# Nanobody substitutions on a helical face of RelE

The nanobody covered a mostly helical face of RelE, a bacterial translation repressor, along with the edge of a neighboring strand. This surface had a hydrophobic patch bordered by both basic and acidic side chains.

Target sequence: MSYTVVLTNPAKKQIRKLPRSVQEQIIFMLEGLSEDPRPYHSTKLVGHQTAWRIKVGQYRVIYDIFDAELVVSVVRAAHRREVYR

Starting nanobody: QVQLVESGGGLVQAGGSLRLACIASGRPVHVYNVAWFRQAPGKEREFVAAITGYLDRTYYGESVKGRFTISRDNAKNTVYLQMNRLKPEDTAVYFCAAGLGGLDGLDRPENYRFWGQGTQVTVSS

Modelled complex:
Amino acid sequence: MSYTVVLTNPAKKQIRKLPRSVQEQIIFMLEGLSEDPRPYHSTKLVGHQTAWRIKVGQYRVIYDIFDAELVVSVVRAAHRREVYR
Amino acid sequence: QVQLVESGGGLVQAGGSLRLACIASGRPVHVYNVAWFRQAPGKEREFVAAITGYLDRTYYGESVKGRFTISRDNAKNTVYLQMNRLKPEDTAVYFCAAGLGGLDGLDRPENYRFWGQGTQVTVSS
């Protein structure tokens, strides 16, 4: 069962600002989420119904999983010091 | 497996406009880097424009910069090439192509695994 992975406009803008190598790592990770939106190294965010986090180097990617729609919506990507603001 | 079909080609007078469509099926088009290439008889294939998967970055060949615009409509699973101020030199068969991968070498045909059949664009004087 495959999920459609999409990015919100804020997430696109945030990812575009990251180092090029991090952008490429995030793109590779998104392909993995389409097959498994809850990989071993992902973390469900406390206090959120659908939100999850995955690490890419020093950066964090926040996404929502909508199982009924088979959609993963990436909502934020930032350096670990800034991602929870 | 993505399949690509081009449409919108035809005959147009110099100075005119055309919009090409690259209609994808089988997979969501937004996951691919998608490019347009063109080839005139007796010439090498030329890079025209590309849009990256997910991040929507766009790139253009020097000969079309400022006149052509690439865009993607995810709801229609389609990539468009808006061609304005067409010149006779733009006459060619236009191919859309899709590939997975990074953000480098978008102008290189070998980085695209899936190709459409092509659509003819003819610009008359």

Numbering runs sequentially along each chain and follows no antibody scheme. All structures and binding changes here were predicted by computer, and none was measured. Each round was compared with the parent sequence, meaning the best design up to that point.

## Round 1: G102P

The binder's G102, in CDR3, had no steady contact with RelE. The proline variant's predicted affinity was lower than the parent's, and it could not be placed reliably on the target. Proline may have distorted the backbone beside L103, one of the binder's contact residues.

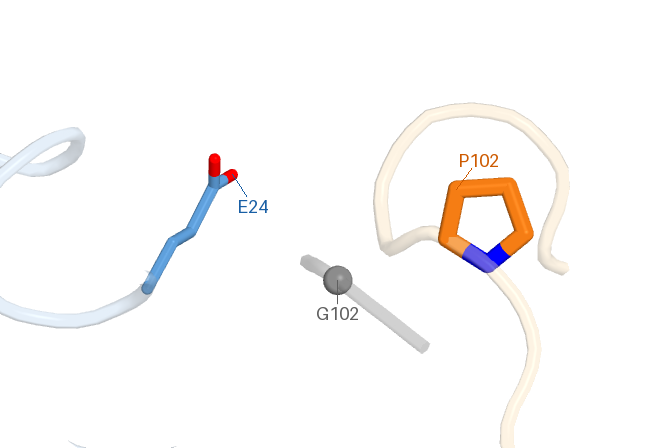
G102P near target E24, with the old side chain gray, the new one orange and target residues blue. Dashes in these pictures mark polar contacts in a single prediction; only those that persist from model to model count as bonds in the text.

## Round 2: R57T

In CDR2, R57 hydrogen-bonded to target Q23 and the backbone of target R16, while sitting near R16's positive charge. Against the parent sequence, R57T won on predicted affinity and was carried forward. Threonine only grazed R16, so relief from charge repulsion probably outweighed the lost hydrogen bonds.

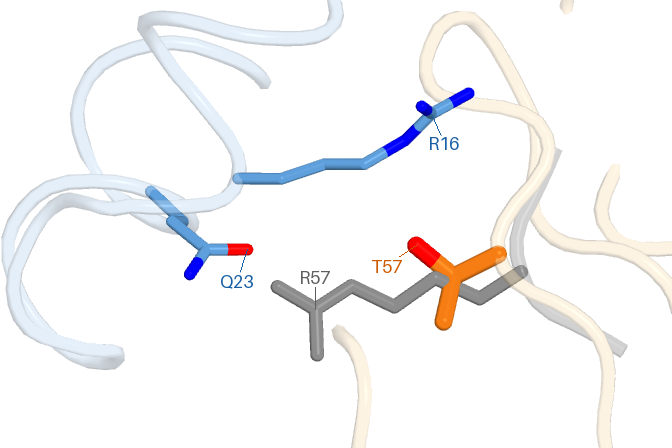
R57T with target R16 and Q23.

## Round 3: G53W and Y54K

Also in CDR2, G53 brushed target I27, while Y54 lay across target V5, L7, I27, L30 and E31. Predicted binding for the double variant was far weaker than for the parent. No dependable complex emerged. Lysine would cover a hydrophobic patch poorly and tryptophan may have crowded the loop, but their effects could not be separated.

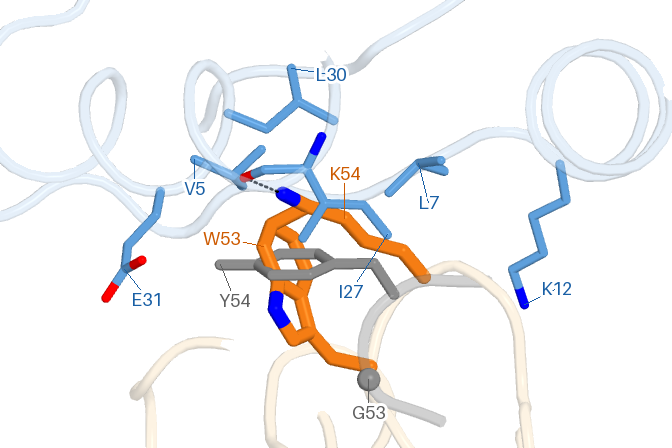
G53W and Y54K with target V5, L7, K12, I27, L30 and E31.

## Round 4: Y54W and L55I

Beside Y54 on that patch, the binder's L55 rested against target I15 and I27 and made a backbone hydrogen bond to R16. Modeling suggested that the binder gained affinity with this pair, and both substitutions were kept. W54 covered the same residues as tyrosine, while I55 leaned on I15 and R16 and retained the hydrogen bond. A snugger hydrophobic fit was plausible, though neither change was tested alone here.

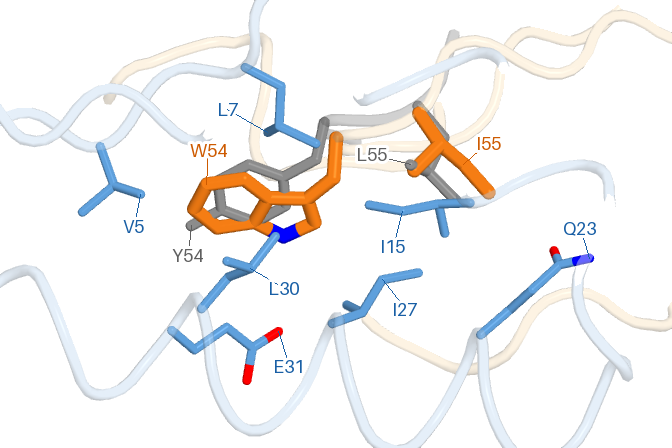
Y54W and L55I with target V5, L7, I15, Q23, I27, L30 and E31.

## Round 5: G53R

G53 now had no steady target contact. G53R likely tied with the parent on predicted binding and was not adopted. The arginine lay against target I27 and formed a salt bridge with E31, and the binder's L103 gained a backbone hydrogen bond to target E24. The contacts did not explain the lack of benefit.

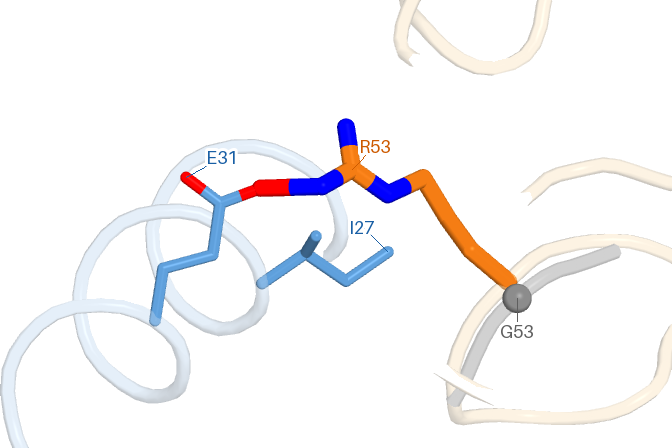
G53R with target I27 and E31.

## Round 6: V31R and G53R

Neither V31, in CDR1, nor G53 steadily touched RelE. With arginine at both positions, predicted affinity was higher, and this became the parent sequence.

Both arginines formed salt bridges with target E31, and R53 also lay against I27. The binder's W54 gained a hydrogen bond to E31 and L103 a backbone bond to E24, while its H30 lost a bond to the backbone of target V5. Since G53R alone had tied, V31R apparently made the difference, perhaps by completing a positive cluster around E31. Whether it needed R53 was untested.

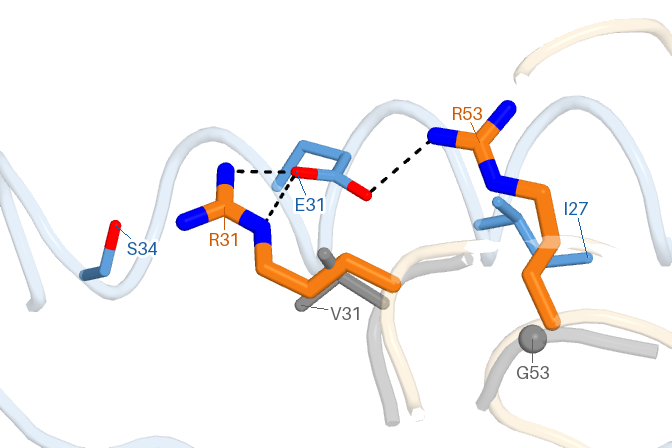
V31R and G53R with target I27, E31 and S34.

## Round 7: I55D and L103Y

I55 contacted target I15, R16, Q23 and I27. L103 contacted target R20, Q23, E24 and I27, with backbone hydrogen bonds to R20 and E24. The variant lost heavily to the parent on predicted affinity, and its position on RelE was uncertain. Burying aspartate against hydrophobic residues would be costly, and tyrosine may have fitted leucine's space badly.

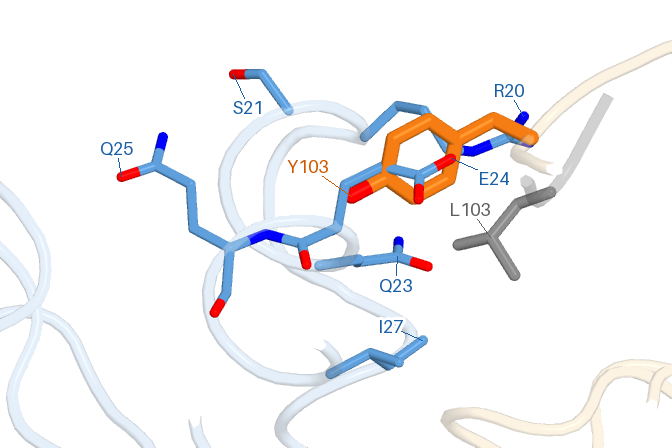
L103Y, laid onto the earlier design's pose, with target R20, S21, Q23, E24, Q25 and I27.

## Round 8: D56Y and T57P

The binder's D56 sat against target K12 and formed a salt bridge with it, while T57 only skimmed R16. Computed binding strength fell far below the parent's, with no trustworthy binding geometry. Tyrosine could not supply the negative charge, and proline may also have bent CDR2.

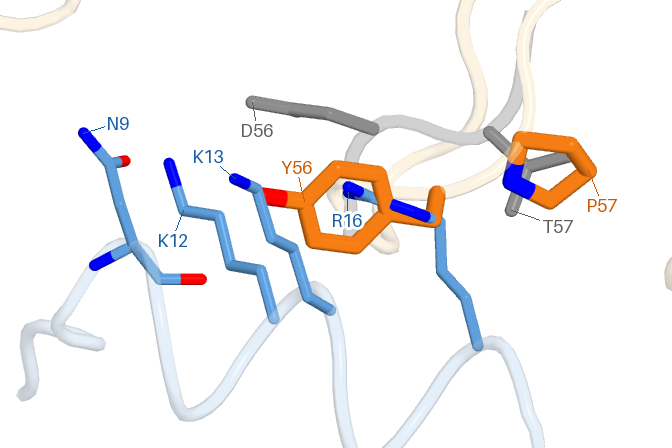
D56Y and T57P, laid onto the earlier design's pose, with target N9, K12, K13 and R16.

## Round 9: D56S and T57Y

This pair replaced the same K12 salt bridge partner and its lightly engaged neighbor. Modeling suggested a large loss of affinity and again could not settle on a complex. The missing aspartate was common to both rounds, making it a reasonable suspect, although position 57 changed each time too.

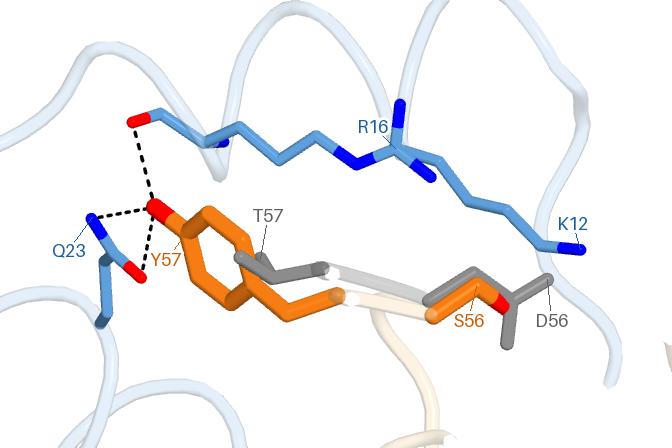
D56S and T57Y with target K12, R16 and Q23.

## Round 10: W54D and L103Y

W54 covered the hydrophobic patch and hydrogen-bonded to target E31, while L103 lay along the helix from target R20 to I27. This pair likely lost to the parent by a wide margin on predicted binding.

D54 touched only I27. Y103 kept Q23 and E24 but lost R20 and I27, and the binder's I55 also came away from I27. The hydrophobic center of the interface seemed to have loosened, with either substitution potentially responsible.

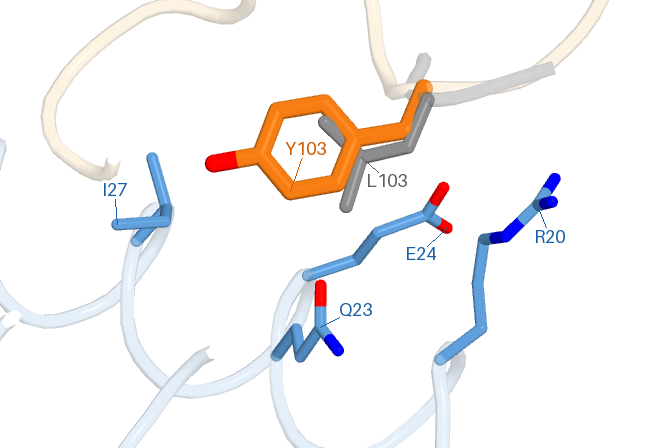
L103Y with target R20, Q23, E24 and I27.

## Round 11: I55G and D56F

I55 filled the space by target I15 and I27, and D56 paired with target K12. The variant's predicted affinity was much lower than the parent's, and no credible docking was found. Removing a hydrophobic side chain and a salt bridge together probably left this stretch of CDR2 little to hold on to.

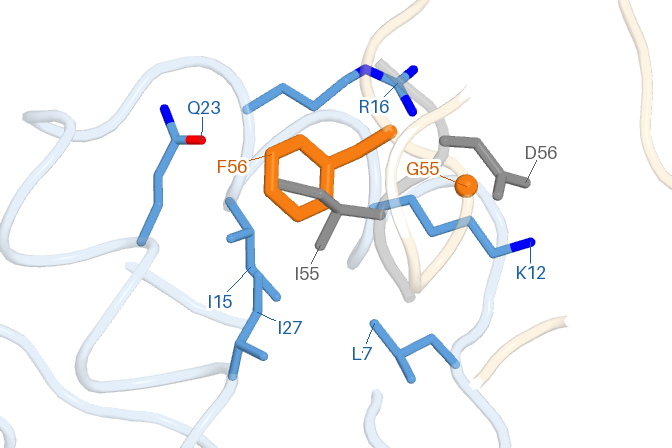
I55G and D56F, laid onto the earlier design's pose, with target L7, K12, I15, R16, Q23 and I27.

## Round 12: R31W and R53W

Both binder arginines formed salt bridges with target E31, and R53 also touched I27. The double tryptophan variant lost badly on predicted affinity and had no well-defined placement. The rings offered no charge to complement E31 and may have been too bulky together.

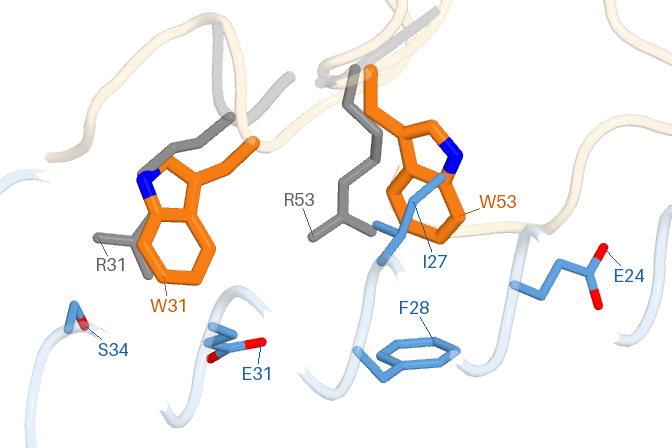
R31W and R53W with target E24, I27, F28, E31 and S34.

## Round 13: R31H and T57E

The binder's R31 paired with target E31, and T57 made glancing contact with target R16. Predicted binding was far weaker than the parent's. H31 kept only a hydrogen bond to E31, while E57 rested against R16 without forming a salt bridge. Losing the charge at position 31 was a plausible cause, but the new glutamate could have contributed.

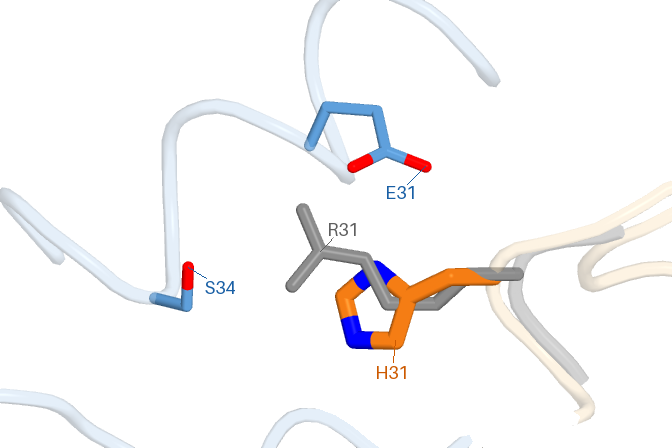
R31H with target E31 and S34.

## Round 14: W54Y

W54 spanned target V5, L7, I27, L30 and E31. Modeling suggested that the binder roughly retained its affinity on returning to tyrosine, so the parent sequence stayed.

Y54 covered the same hydrophobic residues and kept the hydrogen bond to E31, and the binder's H30 regained its bond to the backbone of target V5. Either ring seemed adequate. That hinted that L55I had mattered more in round 4, although the surrounding sequence had since changed.

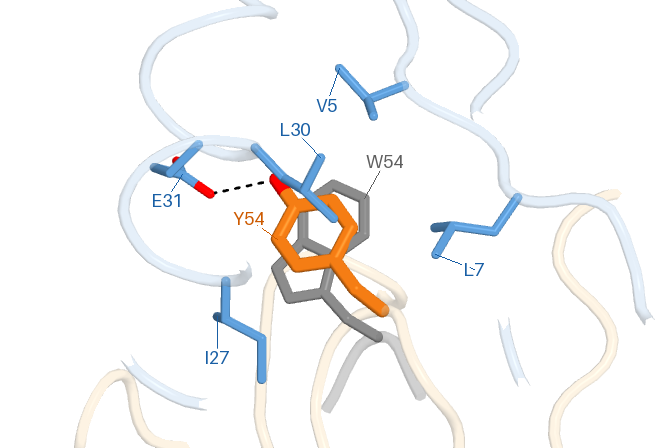
W54Y with target V5, L7, I27, L30 and E31.

## Round 15: I55S and D104E

I55 nestled among target I15, R16, Q23 and I27, while D104 in CDR3 formed a salt bridge with target R20. The pair likely lost by a large margin on predicted binding, and the modeled complex was unreliable. Glutamate preserved the charge, so the small, polar serine was the likelier culprit, though this was not isolated.

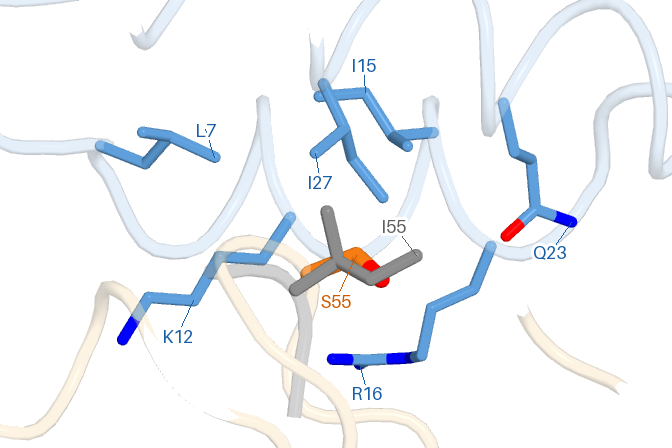
I55S with target L7, K12, I15, R16, Q23 and I27.

## Round 16: D104S

This substitution changed only the salt bridge partner of target R20. Predicted affinity was about the same, and the parent was retained. Serine hardly reached R20, suggesting that the bridge had contributed little, as is common for charge pairs exposed to water.

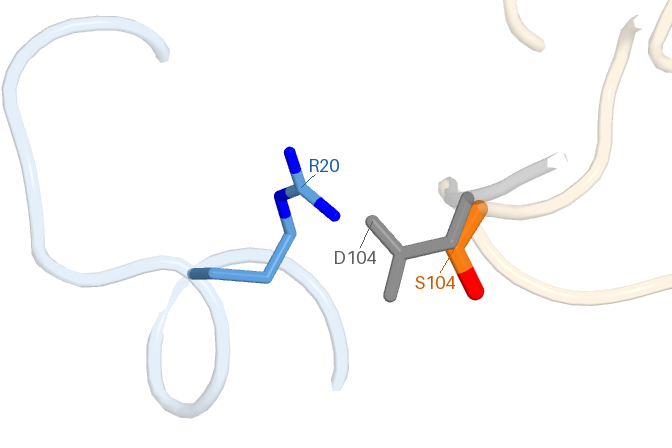
D104S with target R20.

## Round 17: H30R

In CDR1, H30 made only faint contact with target V5. H30R tied with the parent on predicted affinity and was not kept. Arginine hydrogen-bonded to the V5 backbone, but as in round 14, that bond came with no evident advantage.

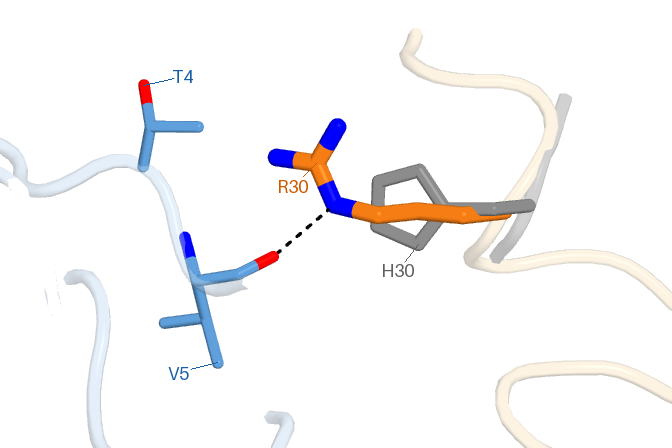
H30R with target T4 and V5.

## Round 18: D56N and D104Y

The binder's D56 and D104 formed salt bridges with target K12 and R20, respectively. Computed binding was weaker than for the parent. N56 only grazed K12 and R16, while Y104 lay against R20 and E24. Because the R20 bridge had seemed dispensable, losing the K12 bridge was the likelier cause, though tyrosine may have carried its own cost.

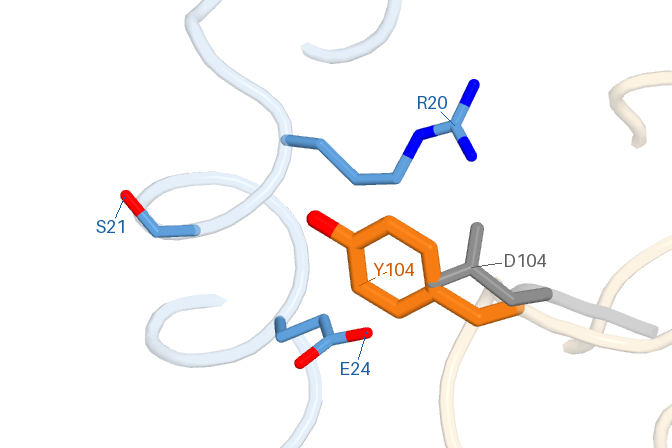
D104Y with target R20, S21 and E24.

## Round 19: R53Y and L103R

R53 paired with target E31, and both it and L103 touched target I27. Modeling suggested that the binder lost a great deal of affinity with these substitutions.

Y53 still touched I27 but could not form the salt bridge, and the binder's R31 lost its bridge to E31 as well. R103 gained a salt bridge with E24 and a hydrogen bond to Q23, yet left I27 and sat near the like charge of R20. The new polar contacts apparently could not make up for these combined costs.

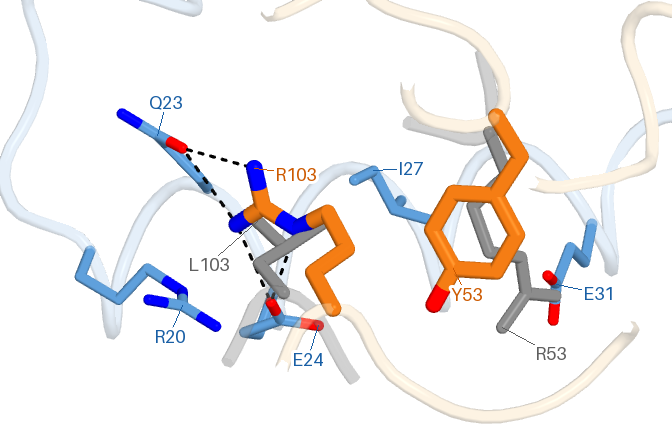
R53Y and L103R with target R20, Q23, E24, I27 and E31.

## The resulting design

The best design came from round 6 and carried V31R, G53R, Y54W, L55I and R57T. It was predicted to bind far better than the starting nanobody, with a confidently modeled interface.

Final nanobody: QVQLVESGGGLVQAGGSLRLACIASGRPVHRYNVAWFRQAPGKEREFVAAITRWIDTTYYGESVKGRFTISRDNAKNTVYLQMNRLKPEDTAVYFCAAGLGGLDGLDRPENYRFWGQGTQVTVSS

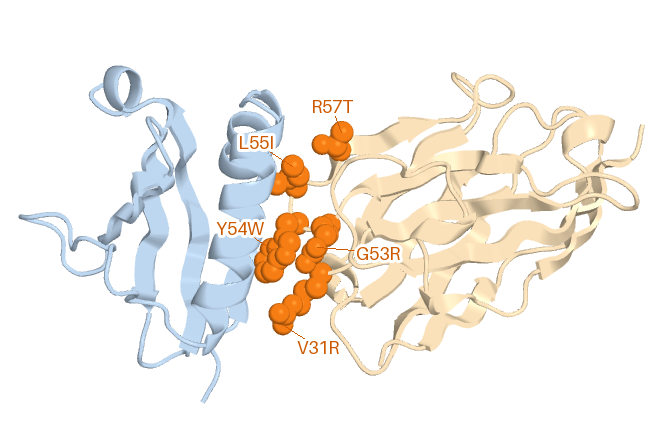
The final complex, with RelE pale blue, the binder pale orange and side chains that differ from the start as orange spheres.

## What this surface wants from a binder

The predictions favored a hydrophobic center: tryptophan or tyrosine at binder position 54 over target V5, L7, I27 and L30, isoleucine at 55 by I15 and I27, and leucine at 103 against I27 and its helix. Around that center, they favored arginines at 31 and 53 facing target E31, aspartate at 56 facing K12, and a small neutral residue such as threonine at 57 beside R16. Positions 30 and 104 were more forgiving, accepting arginine and serine, respectively.

The modeled results argued against proline at 102 and arginine at 57. They also disfavored charged or very small residues in the hydrophobic center, tyrosine at 103, and removal of the charges facing E31 and K12, although that evidence came from paired substitutions. Extra hydrogen bonds or salt bridges did not by themselves ensure better predicted binding.